Biochemist: Which surface does the antibody cover? The target is the ACT domain of the Escherichia coli transcriptional regulator TyrR: RLEVFCEDRLGLTRELLDLLVLRGIDLRGIEIDPIGRIYLNFAELEFESFSSLMAEIRRIAGVTDVRTVPW

The starting Fv is: VH: QVQLVQSGAEVKKPGASVKVSCKASGYTFTTHTIEWVRQAPRQGLEWMGEIHPRFDFRRLNQKFKDRVTMTRDTSTSTVYMELSSLRSEDTAVYYCARFKPGEDLAYWGQGTLVTVSS VL: DIVMTQTPLSLSVTPGQPASISCRSSQSLLGSSGTTYLYWYLHKPGQPPQLLIYELSNRFSGVPDRFSGSGSGTDFTLKISRVEAEDVGVYYCMQGLQAPATFGGGTKVEIK

In silico complex, binder last:
Amino acid sequence: RLEVFCEDRLGLTRELLDLLVLRGIDLRGIEIDPIGRIYLNFAELEFESFSSLMAEIRRIAGVTDVRTVPW
Amino acid sequence: QVQLVQSGAEVKKPGASVKVSCKASGYTFTTHTIEWVRQAPRQGLEWMGEIHPRFDFRRLNQKFKDRVTMTRDTSTSTVYMELSSLRSEDTAVYYCARFKPGEDLAYWGQGTLVTVSS
Amino acid sequence: DIVMTQTPLSLSVTPGQPASISCRSSQSLLGSSGTTYLYWYLHKPGQPPQLLIYELSNRFSGVPDRFSGSGSGTDFTLKISRVEAEDVGVYYCMQGLQAPATFGGGTKVEIK
Repeated sequence: RLEVFCEDRLGLTRELLDLLVLRGIDLRGIEIDPIGRIYLNFAELEFESFSSLMAEIRRIAGVTDVRTVPW
Repeated sequence: QVQLVQSGAEVKKPGASVKVSCKASGYTFTTHTIEWVRQAPRQGLEWMGEIHPRFDFRRLNQKFKDRVTMTRDTSTSTVYMELSSLRSEDTAVYYCARFKPGEDLAYWGQGTLVTVSS
Repeated sequence: DIVMTQTPLSLSVTPGQPASISCRSSQSLLGSSGTTYLYWYLHKPGQPPQLLIYELSNRFSGVPDRFSGSGSGTDFTLKISRVEAEDVGVYYCMQGLQAPATFGGGTKVEIK
């Protein structure tokens, strides 16, 4: 699971989802909380894929941090 | 060639609902978000919200609150926008458009006229 | 919501003459990346809106070079160096920075 800390920018969510499509990643769910923080729940993703993906997400304009959430 | 084809014009009474379809072709349907924009007579363009067909992710304009529902059917490459509790102010041309990073909304459907009259 | 204000409401132009349309946003459209999320569309009767300019100043594919966009954080301008008959319609600015995306009120361009 990833927690994306970001600006509340309309295009940011769109860019994030396009990245996931490009990488062929499947999600169990996506949520946005009231302050605009994005939660990505992955169905099947290996640990090494997370490192590369997290680096790409951090390069999206307006993303301030990306964290793994245990559970 | 990217193409978005919408369902035909509709006439509704106040309090009814309308469901407009938008069928995508010329690209992989699940790769990009579809947006909905409307224009009432003598008014500007108004963004209603978006749906991502792969992730079934939605973001809706708060102005419409619980009146708008967006769904998709990946087997037919079609998104749907349903607007409930129709009012005369909802008379408008409704457009679907494909979002692409950078360009935003470059490809639009032909528009669907919805008329709400008693 | 970000309010987009366009001026003028309408513009009557002699063919071959320049036209200028202003758009002002209620807050900066400059994103943290340095991108300005301002877009210009032309809406002709019976057609869907067509994209002219994206991200402040970039012409969309197929748009003639007589169209140019410029501006800064809250003040934006679309220029048509020589208006042609096919340029008639209603021009809209749009911001893509924050949800909901919002459009200006439109500027109707006509030929004298």

Structural biologist: It covers a helix and the neighbouring loops and strand. Target L17, L20, V21, L27, I30 and I32 form a hydrophobic patch under VH F55 and F57. Target R14 makes salt bridges with VH E35, E50 and D104, while VL meets the stretch from E7 to L10. Numbering is sequential along each chain. All structures and shifts in binding here are computed, with no measurement to confirm them.

Biochemist: How does the first trial fare, with VH F55W, VH D104Y and VL A99D?

Structural biologist: It ranks lower than the start, which remains the running best. VH F55 originally sits on the hydrophobic patch, VH D104 pairs with target R14, and VL A99 grazes target L10. The mutant has no reliable pose, so crowding and a lost charge pair are only possible explanations.

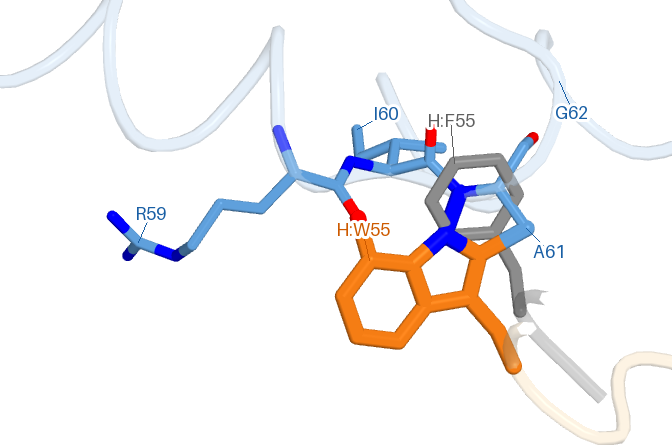
VH F55W near target R59 to G62, with the old binder overlaid on the new pose, the old side chain gray, the new orange and target residues blue. Throughout, dashed lines are the polar contacts of just the one model drawn; the text goes by what most predictions agree on, which may be fewer bonds.

Biochemist: What about VH R54M with VH P101N?

Structural biologist: Predicted binding is about the same, so neither is kept. Methionine still lies against target V21 but lacks arginine's hydrogen bond to the I25 backbone. Asparagine only brushes target E15 and D18, where proline packs. Those original contacts appear dispensable.

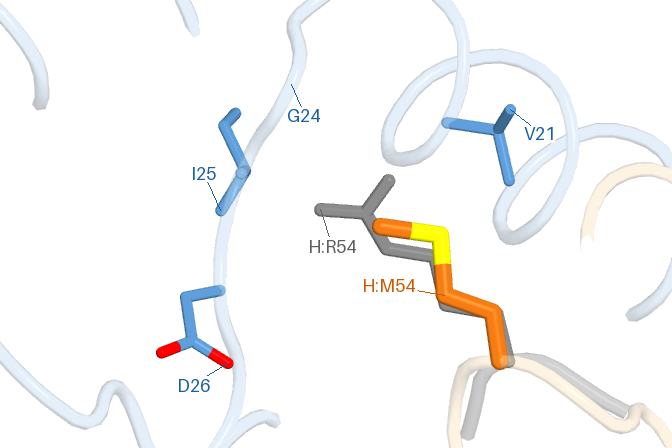
VH R54M beside target V21, G24, I25 and D26.

Biochemist: And VH E35Q, VH R59L and VL S33V?

Structural biologist: These mutations are predicted to diminish binding. They remove a charge facing target R14 and a hydrogen-bond donor to target T13, and enlarge the residue touching target A61. The polar losses could matter, but the new pose is too uncertain to tell.

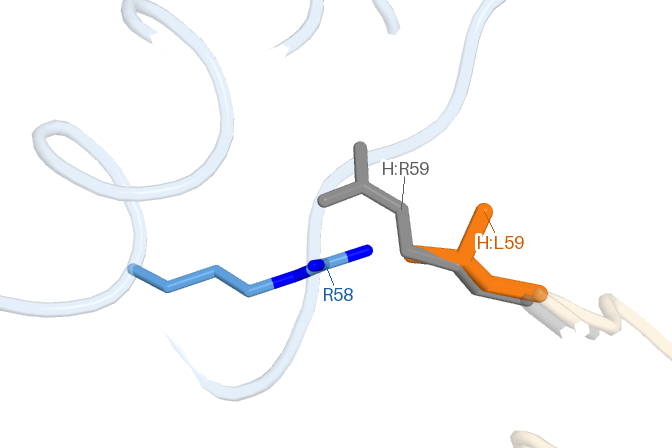
VH R59L near target R58, with the old binder overlaid on the new pose.

Biochemist: What happens with VH R54Y and VH F55W?

Structural biologist: That design is expected to be a weaker binder. Both original residues rest on target V21, and the phenylalanine also reaches L17, L20 and L27. Adjacent bulky rings may fit poorly there, though no dependable placement emerges.

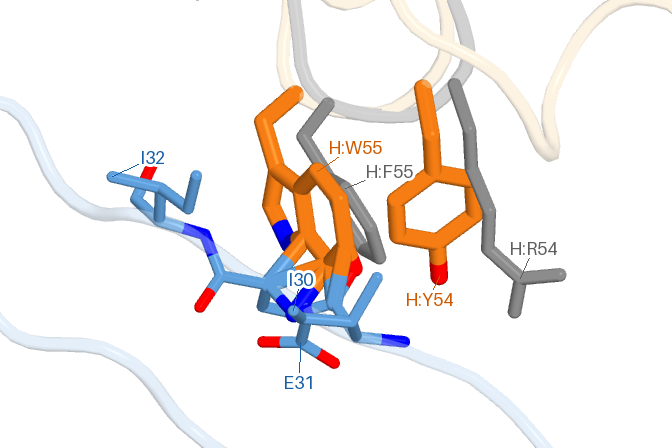
VH R54Y and F55W near target I30, E31 and I32, with the old binder overlaid on the new pose.

Biochemist: How about VH F55Y with VH R59N?

Structural biologist: The pair ranks lower. Tyrosine adds a hydroxyl at the hydrophobic patch, and asparagine may be too short to reproduce arginine's hydrogen bond to target T13. Without a trustworthy pose, neither can be singled out.

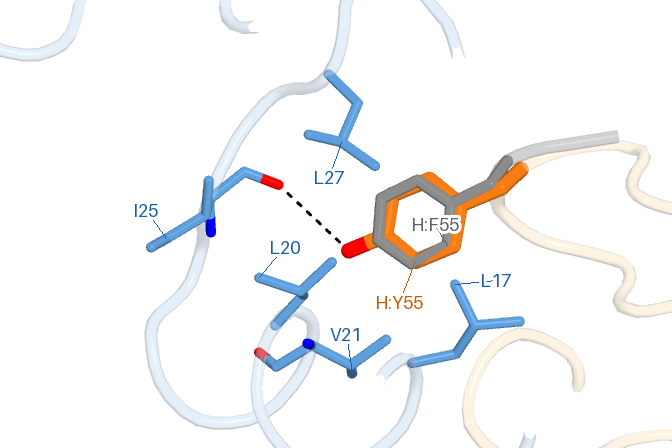
VH F55Y among target L17, L20, V21, I25 and L27.

Biochemist: What do VH F99Q and VH D104Q do in CDR-H3?

Structural biologist: They leave the ranking essentially level and are not retained. VH Q99 still lies along target R14, and VH Q104 replaces the salt bridge to it with a hydrogen bond. A neutral polar partner seems adequate, perhaps because VH E35 and E50 still supply charge.

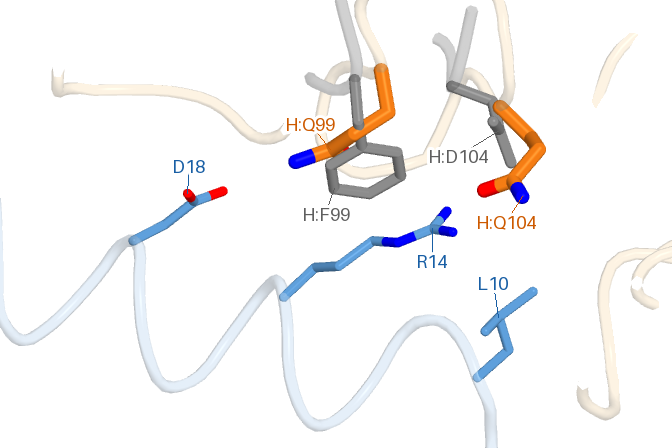
VH F99Q and D104Q with target L10, R14 and D18.

Biochemist: And VH F99E with VL Q98V?

Structural biologist: Expected binding hardly moves, so the start stays. The glutamate gives up packing against target R14 and sits near the like charge of D18, while the valine just skims target L10. The contacts do not explain why this is tolerated.

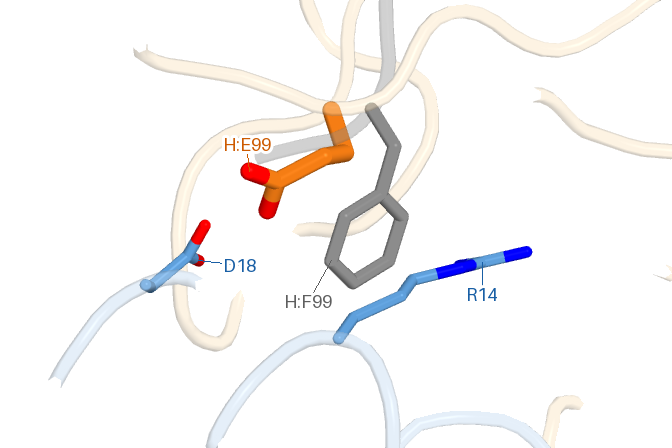
VH F99E beside target R14 and D18.

Biochemist: Where do VH F57H and VH R59K, both in CDR-H2, leave the design?

Structural biologist: It ranks lower than the running best. The phenylalanine covers target T13, L17, I30 and I32, a mostly greasy surface that a smaller, more polar histidine probably suits less well. Lysine keeps arginine's charge but may miss its bond to target T13. Both ideas are tentative, since the mutant cannot be placed reliably.

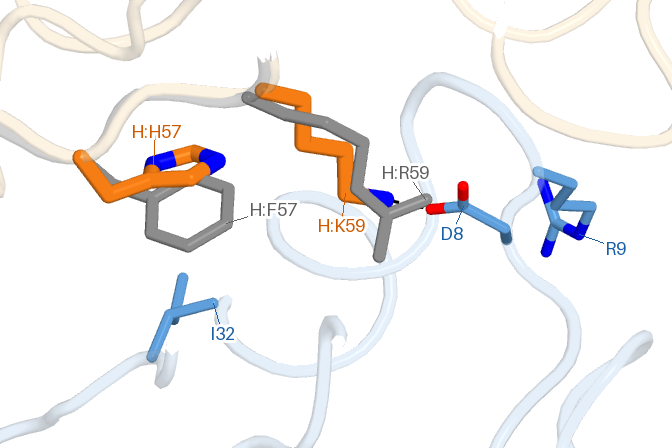
VH F57H and R59K near target D8, R9 and I32, with the old binder overlaid on the new pose.

Biochemist: What comes of VH R54Q, VH F99Y and VL A99S?

Structural biologist: The trial ranks alongside the start and is set aside. Tyrosine keeps the contact with target R14, reaches G11 and hydrogen-bonds to E15. Glutamine loses the bond to the target I25 backbone, and serine stays marginal at target L10. Elsewhere, VL picks up hydrogen bonds to target E7, R9 and L10. Gains and losses may cancel.

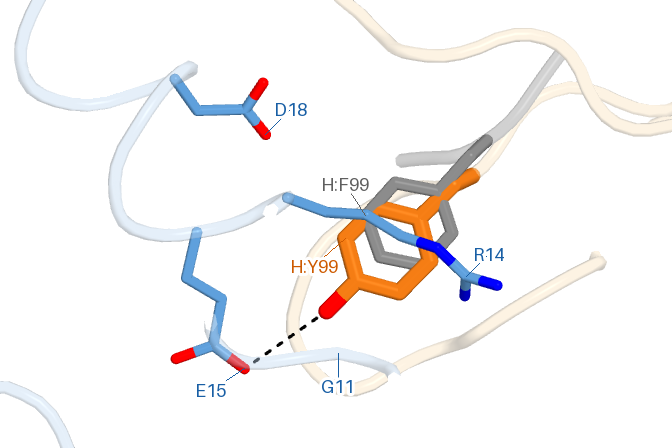
VH F99Y with target G11, R14, E15 and D18.

Biochemist: What is the result of VH R59W, VH F99D and VL A99V?

Structural biologist: The combination is predicted to diminish binding. It replaces the arginine bonded to target T13 with a bulky ring, swaps the ring against target R14 for a short acid, and adds bulk beside target L10. The new contacts are uncertain. Every trial so far that replaces VH R59 ranks lower, though always with other mutations present.

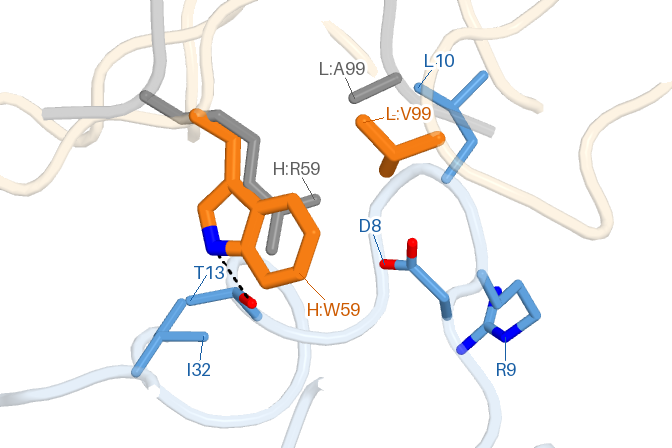
VH R59W and VL A99V with target D8, R9, L10, T13 and I32.

Biochemist: How about VH F55Y with VL Q98H?

Structural biologist: This pair ranks higher and becomes the running best. The tyrosine preserves the ring's hydrophobic contacts, adds target I30, and hydrogen-bonds to the backbone of target V21 and I25. In CDR-L3, histidine bonds to the backbone of target D8, which glutamine only grazes. Either mutation could be responsible. Since tyrosine is evidently acceptable here, its earlier setback may owe more to VH R59N.

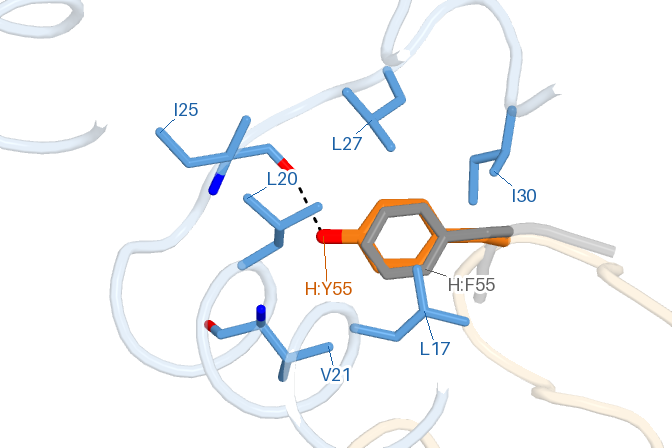
VH F55Y among target L17, L20, V21, I25, L27 and I30.

Biochemist: On that background, what do VH H52W and VL Y37E do?

Structural biologist: They are expected to make a weaker binder and are dropped. The histidine rests against target L17, and the tyrosine both lies along target R9 and hydrogen-bonds to it. Tryptophan may be too large, and glutamate, despite its complementary charge, lacks the ring's flat surface. No convincing pose is available to separate these explanations.

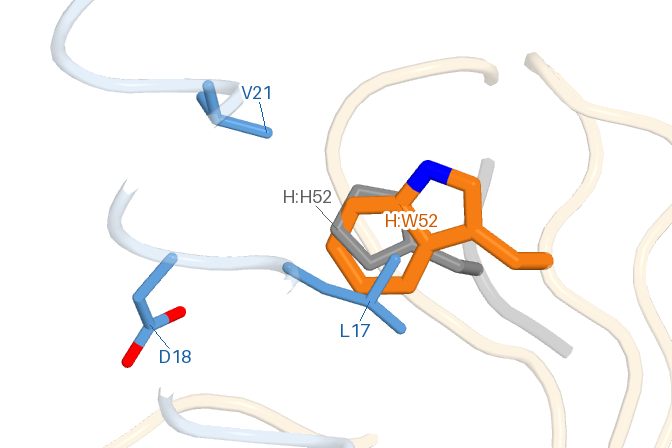
VH H52W beside target L17, D18 and V21.

Biochemist: And VH T31S, VH H32R and VH F99Y?

Structural biologist: Together they are predicted to boost binding, and all three join the running best. In CDR-H1, arginine turns histidine's hydrogen bond to target D18 into a salt bridge with added packing, while serine eases off target V21. Tyrosine stays against target R14 and adds packing and a hydrogen bond to E15. VH T33 also gains contact with target R14, and VH H52 bonds to target D18. Better pairing with the helix's acidic residues is a plausible cause, although VH F99Y brings no net gain in its earlier combination.

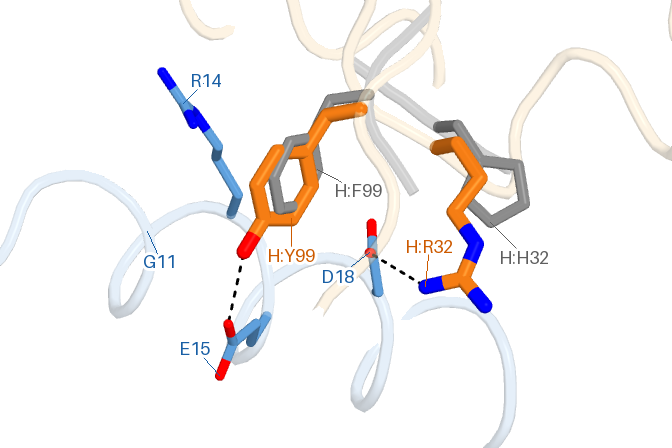
VH F99Y and H32R with target G11, R14, E15 and D18.

Biochemist: What happens with VH K100E and VL G31S?

Structural biologist: The design ranks slightly higher, so both are carried forward. Neither lysine nor glutamate at VH 100 touches the target consistently, and serine, like glycine, only brushes target E7. VH Y99 and P101 even lose their packing against target E15. The contacts do not account for this small gain.

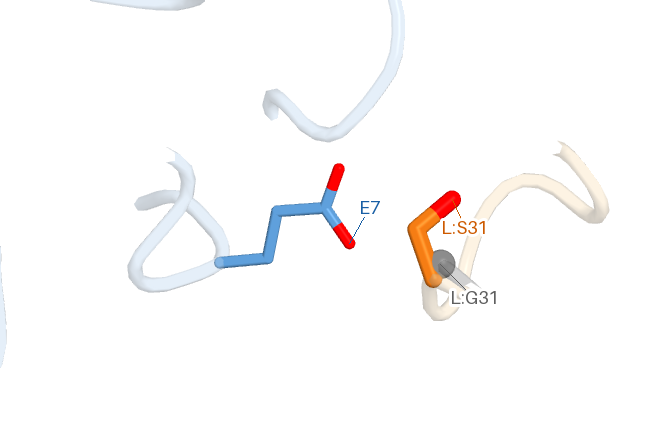
VL G31S beside target E7.

Biochemist: How do VH F57Q and VH Y99Q fare?

Structural biologist: They rank lower and are not kept. VH Q57 holds on to target L17 and I30 but loses T13 and I32. VH Q99 still lies along target R14, bonding to D18 instead of E15. Among other shifts, VH R32 loses its salt bridge to target D18, while VH R59 gains one to target D8. Glutamine at VH 99 is tolerated in an earlier trial, so thinner coverage of the hydrophobic patch is my main suspect.

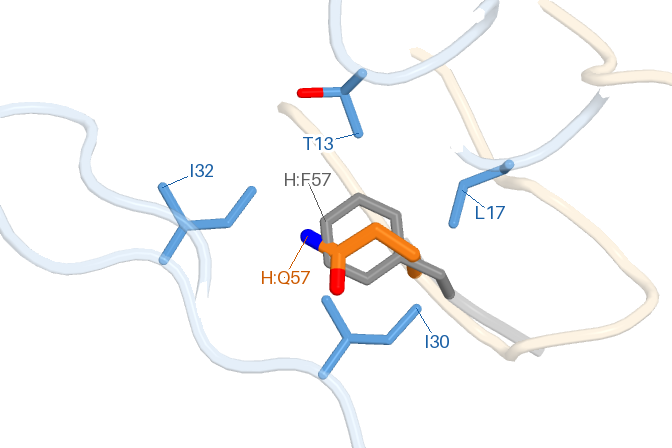
VH F57Q with target T13, L17, I30 and I32.

Biochemist: What about the reversions VH Y55F and VL S31G?

Structural biologist: Predicted binding is essentially unchanged, and the running best stays. Phenylalanine covers the same target L17, L20, V21 and L27 without tyrosine's bonds to the backbone, and glycine remains at the fringe of target E7. This suggests that the ring matters more than its hydroxyl, and that VL Q98H may have contributed to the gain it shares with VH F55Y.

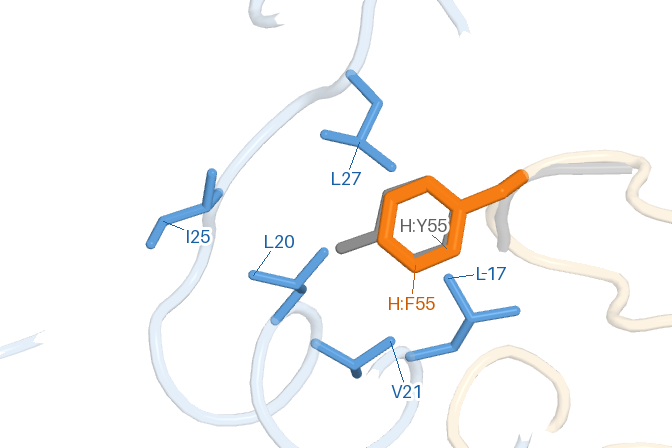
VH Y55F among target L17, L20, V21, I25 and L27.

Biochemist: And VH T33D, VH F57S and VH Y99D?

Structural biologist: That design is expected to be a far weaker binder. The threonine and tyrosine both lie against target R14, and the tyrosine also bonds to E15. Two more acids might overload a region already lined by target E15 and D18, while serine is too small to cover the hydrophobic patch as phenylalanine does. The pose is unreliable, so the blame cannot be divided.

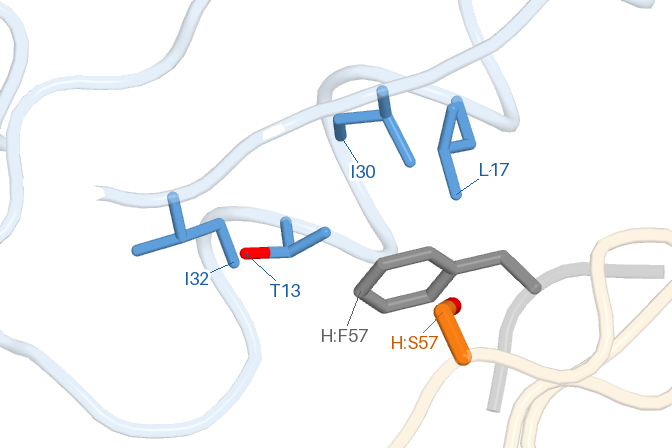
VH F57S with target T13, L17, I30 and I32.

Biochemist: What comes of VH D104W, VL G96L and VL H98R?

Structural biologist: They are predicted to diminish binding and are discarded. Tryptophan touches target R14 but forfeits the salt bridge. Leucine makes fuller contact with target L10 than glycine does, and arginine keeps histidine's bond to the target D8 backbone without its packing. VH T33 also loses target R14, and VH Y99 its bond to target E15. The added bulk may disturb the polar network there.

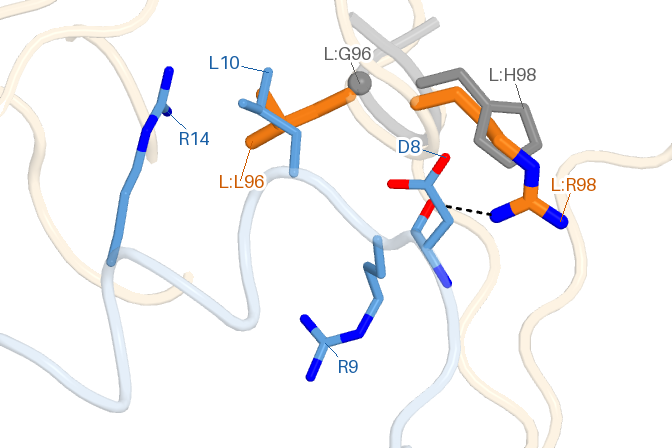
VL H98R and G96L with target D8, R9, L10 and R14.

Biochemist: Which design is best overall?

Structural biologist: It carries VH T31S, H32R, F55Y, F99Y and K100E, with VL G31S and Q98H. It ranks far higher than the start, and its interface is predicted with moderate confidence. Its sequence is: VH: QVQLVQSGAEVKKPGASVKVSCKASGYTFTSRTIEWVRQAPRQGLEWMGEIHPRYDFRRLNQKFKDRVTMTRDTSTSTVYMELSSLRSEDTAVYYCARYEPGEDLAYWGQGTLVTVSS VL: DIVMTQTPLSLSVTPGQPASISCRSSQSLLSSSGTTYLYWYLHKPGQPPQLLIYELSNRFSGVPDRFSGSGSGTDFTLKISRVEAEDVGVYYCMQGLHAPATFGGGTKVEIK

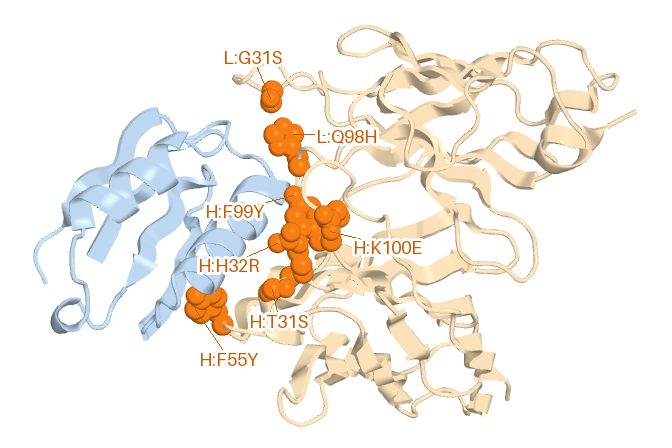
The whole final complex, with the target pale blue, the binder pale orange and side chains that differ from the start as orange spheres.

Biochemist: So what does this target want from a binder?

Structural biologist: The predictions favor aromatic cover for the hydrophobic patch, with phenylalanine at VH 57 and either tyrosine or phenylalanine at VH 55. Along the helix they favor matched polar partners: VH E35, E50 and D104 around target R14, VH R32 against target D18, and VH Y99 reaching target E15. Glutamine appears tolerable at VH 104, and VH 54 accepts methionine or glutamine. Toward the target's E7 to L10 stretch, they favor keeping VH R59, VL Y37 and VL L97, with histidine at VL 98 to meet target D8.

They disfavor designs with small or polar residues at VH 57, tryptophan at VH 52 or 55, large rings at VH 104, or replacements for VH R59. Because every trial combines mutations, each of these single-position preferences remains an inference.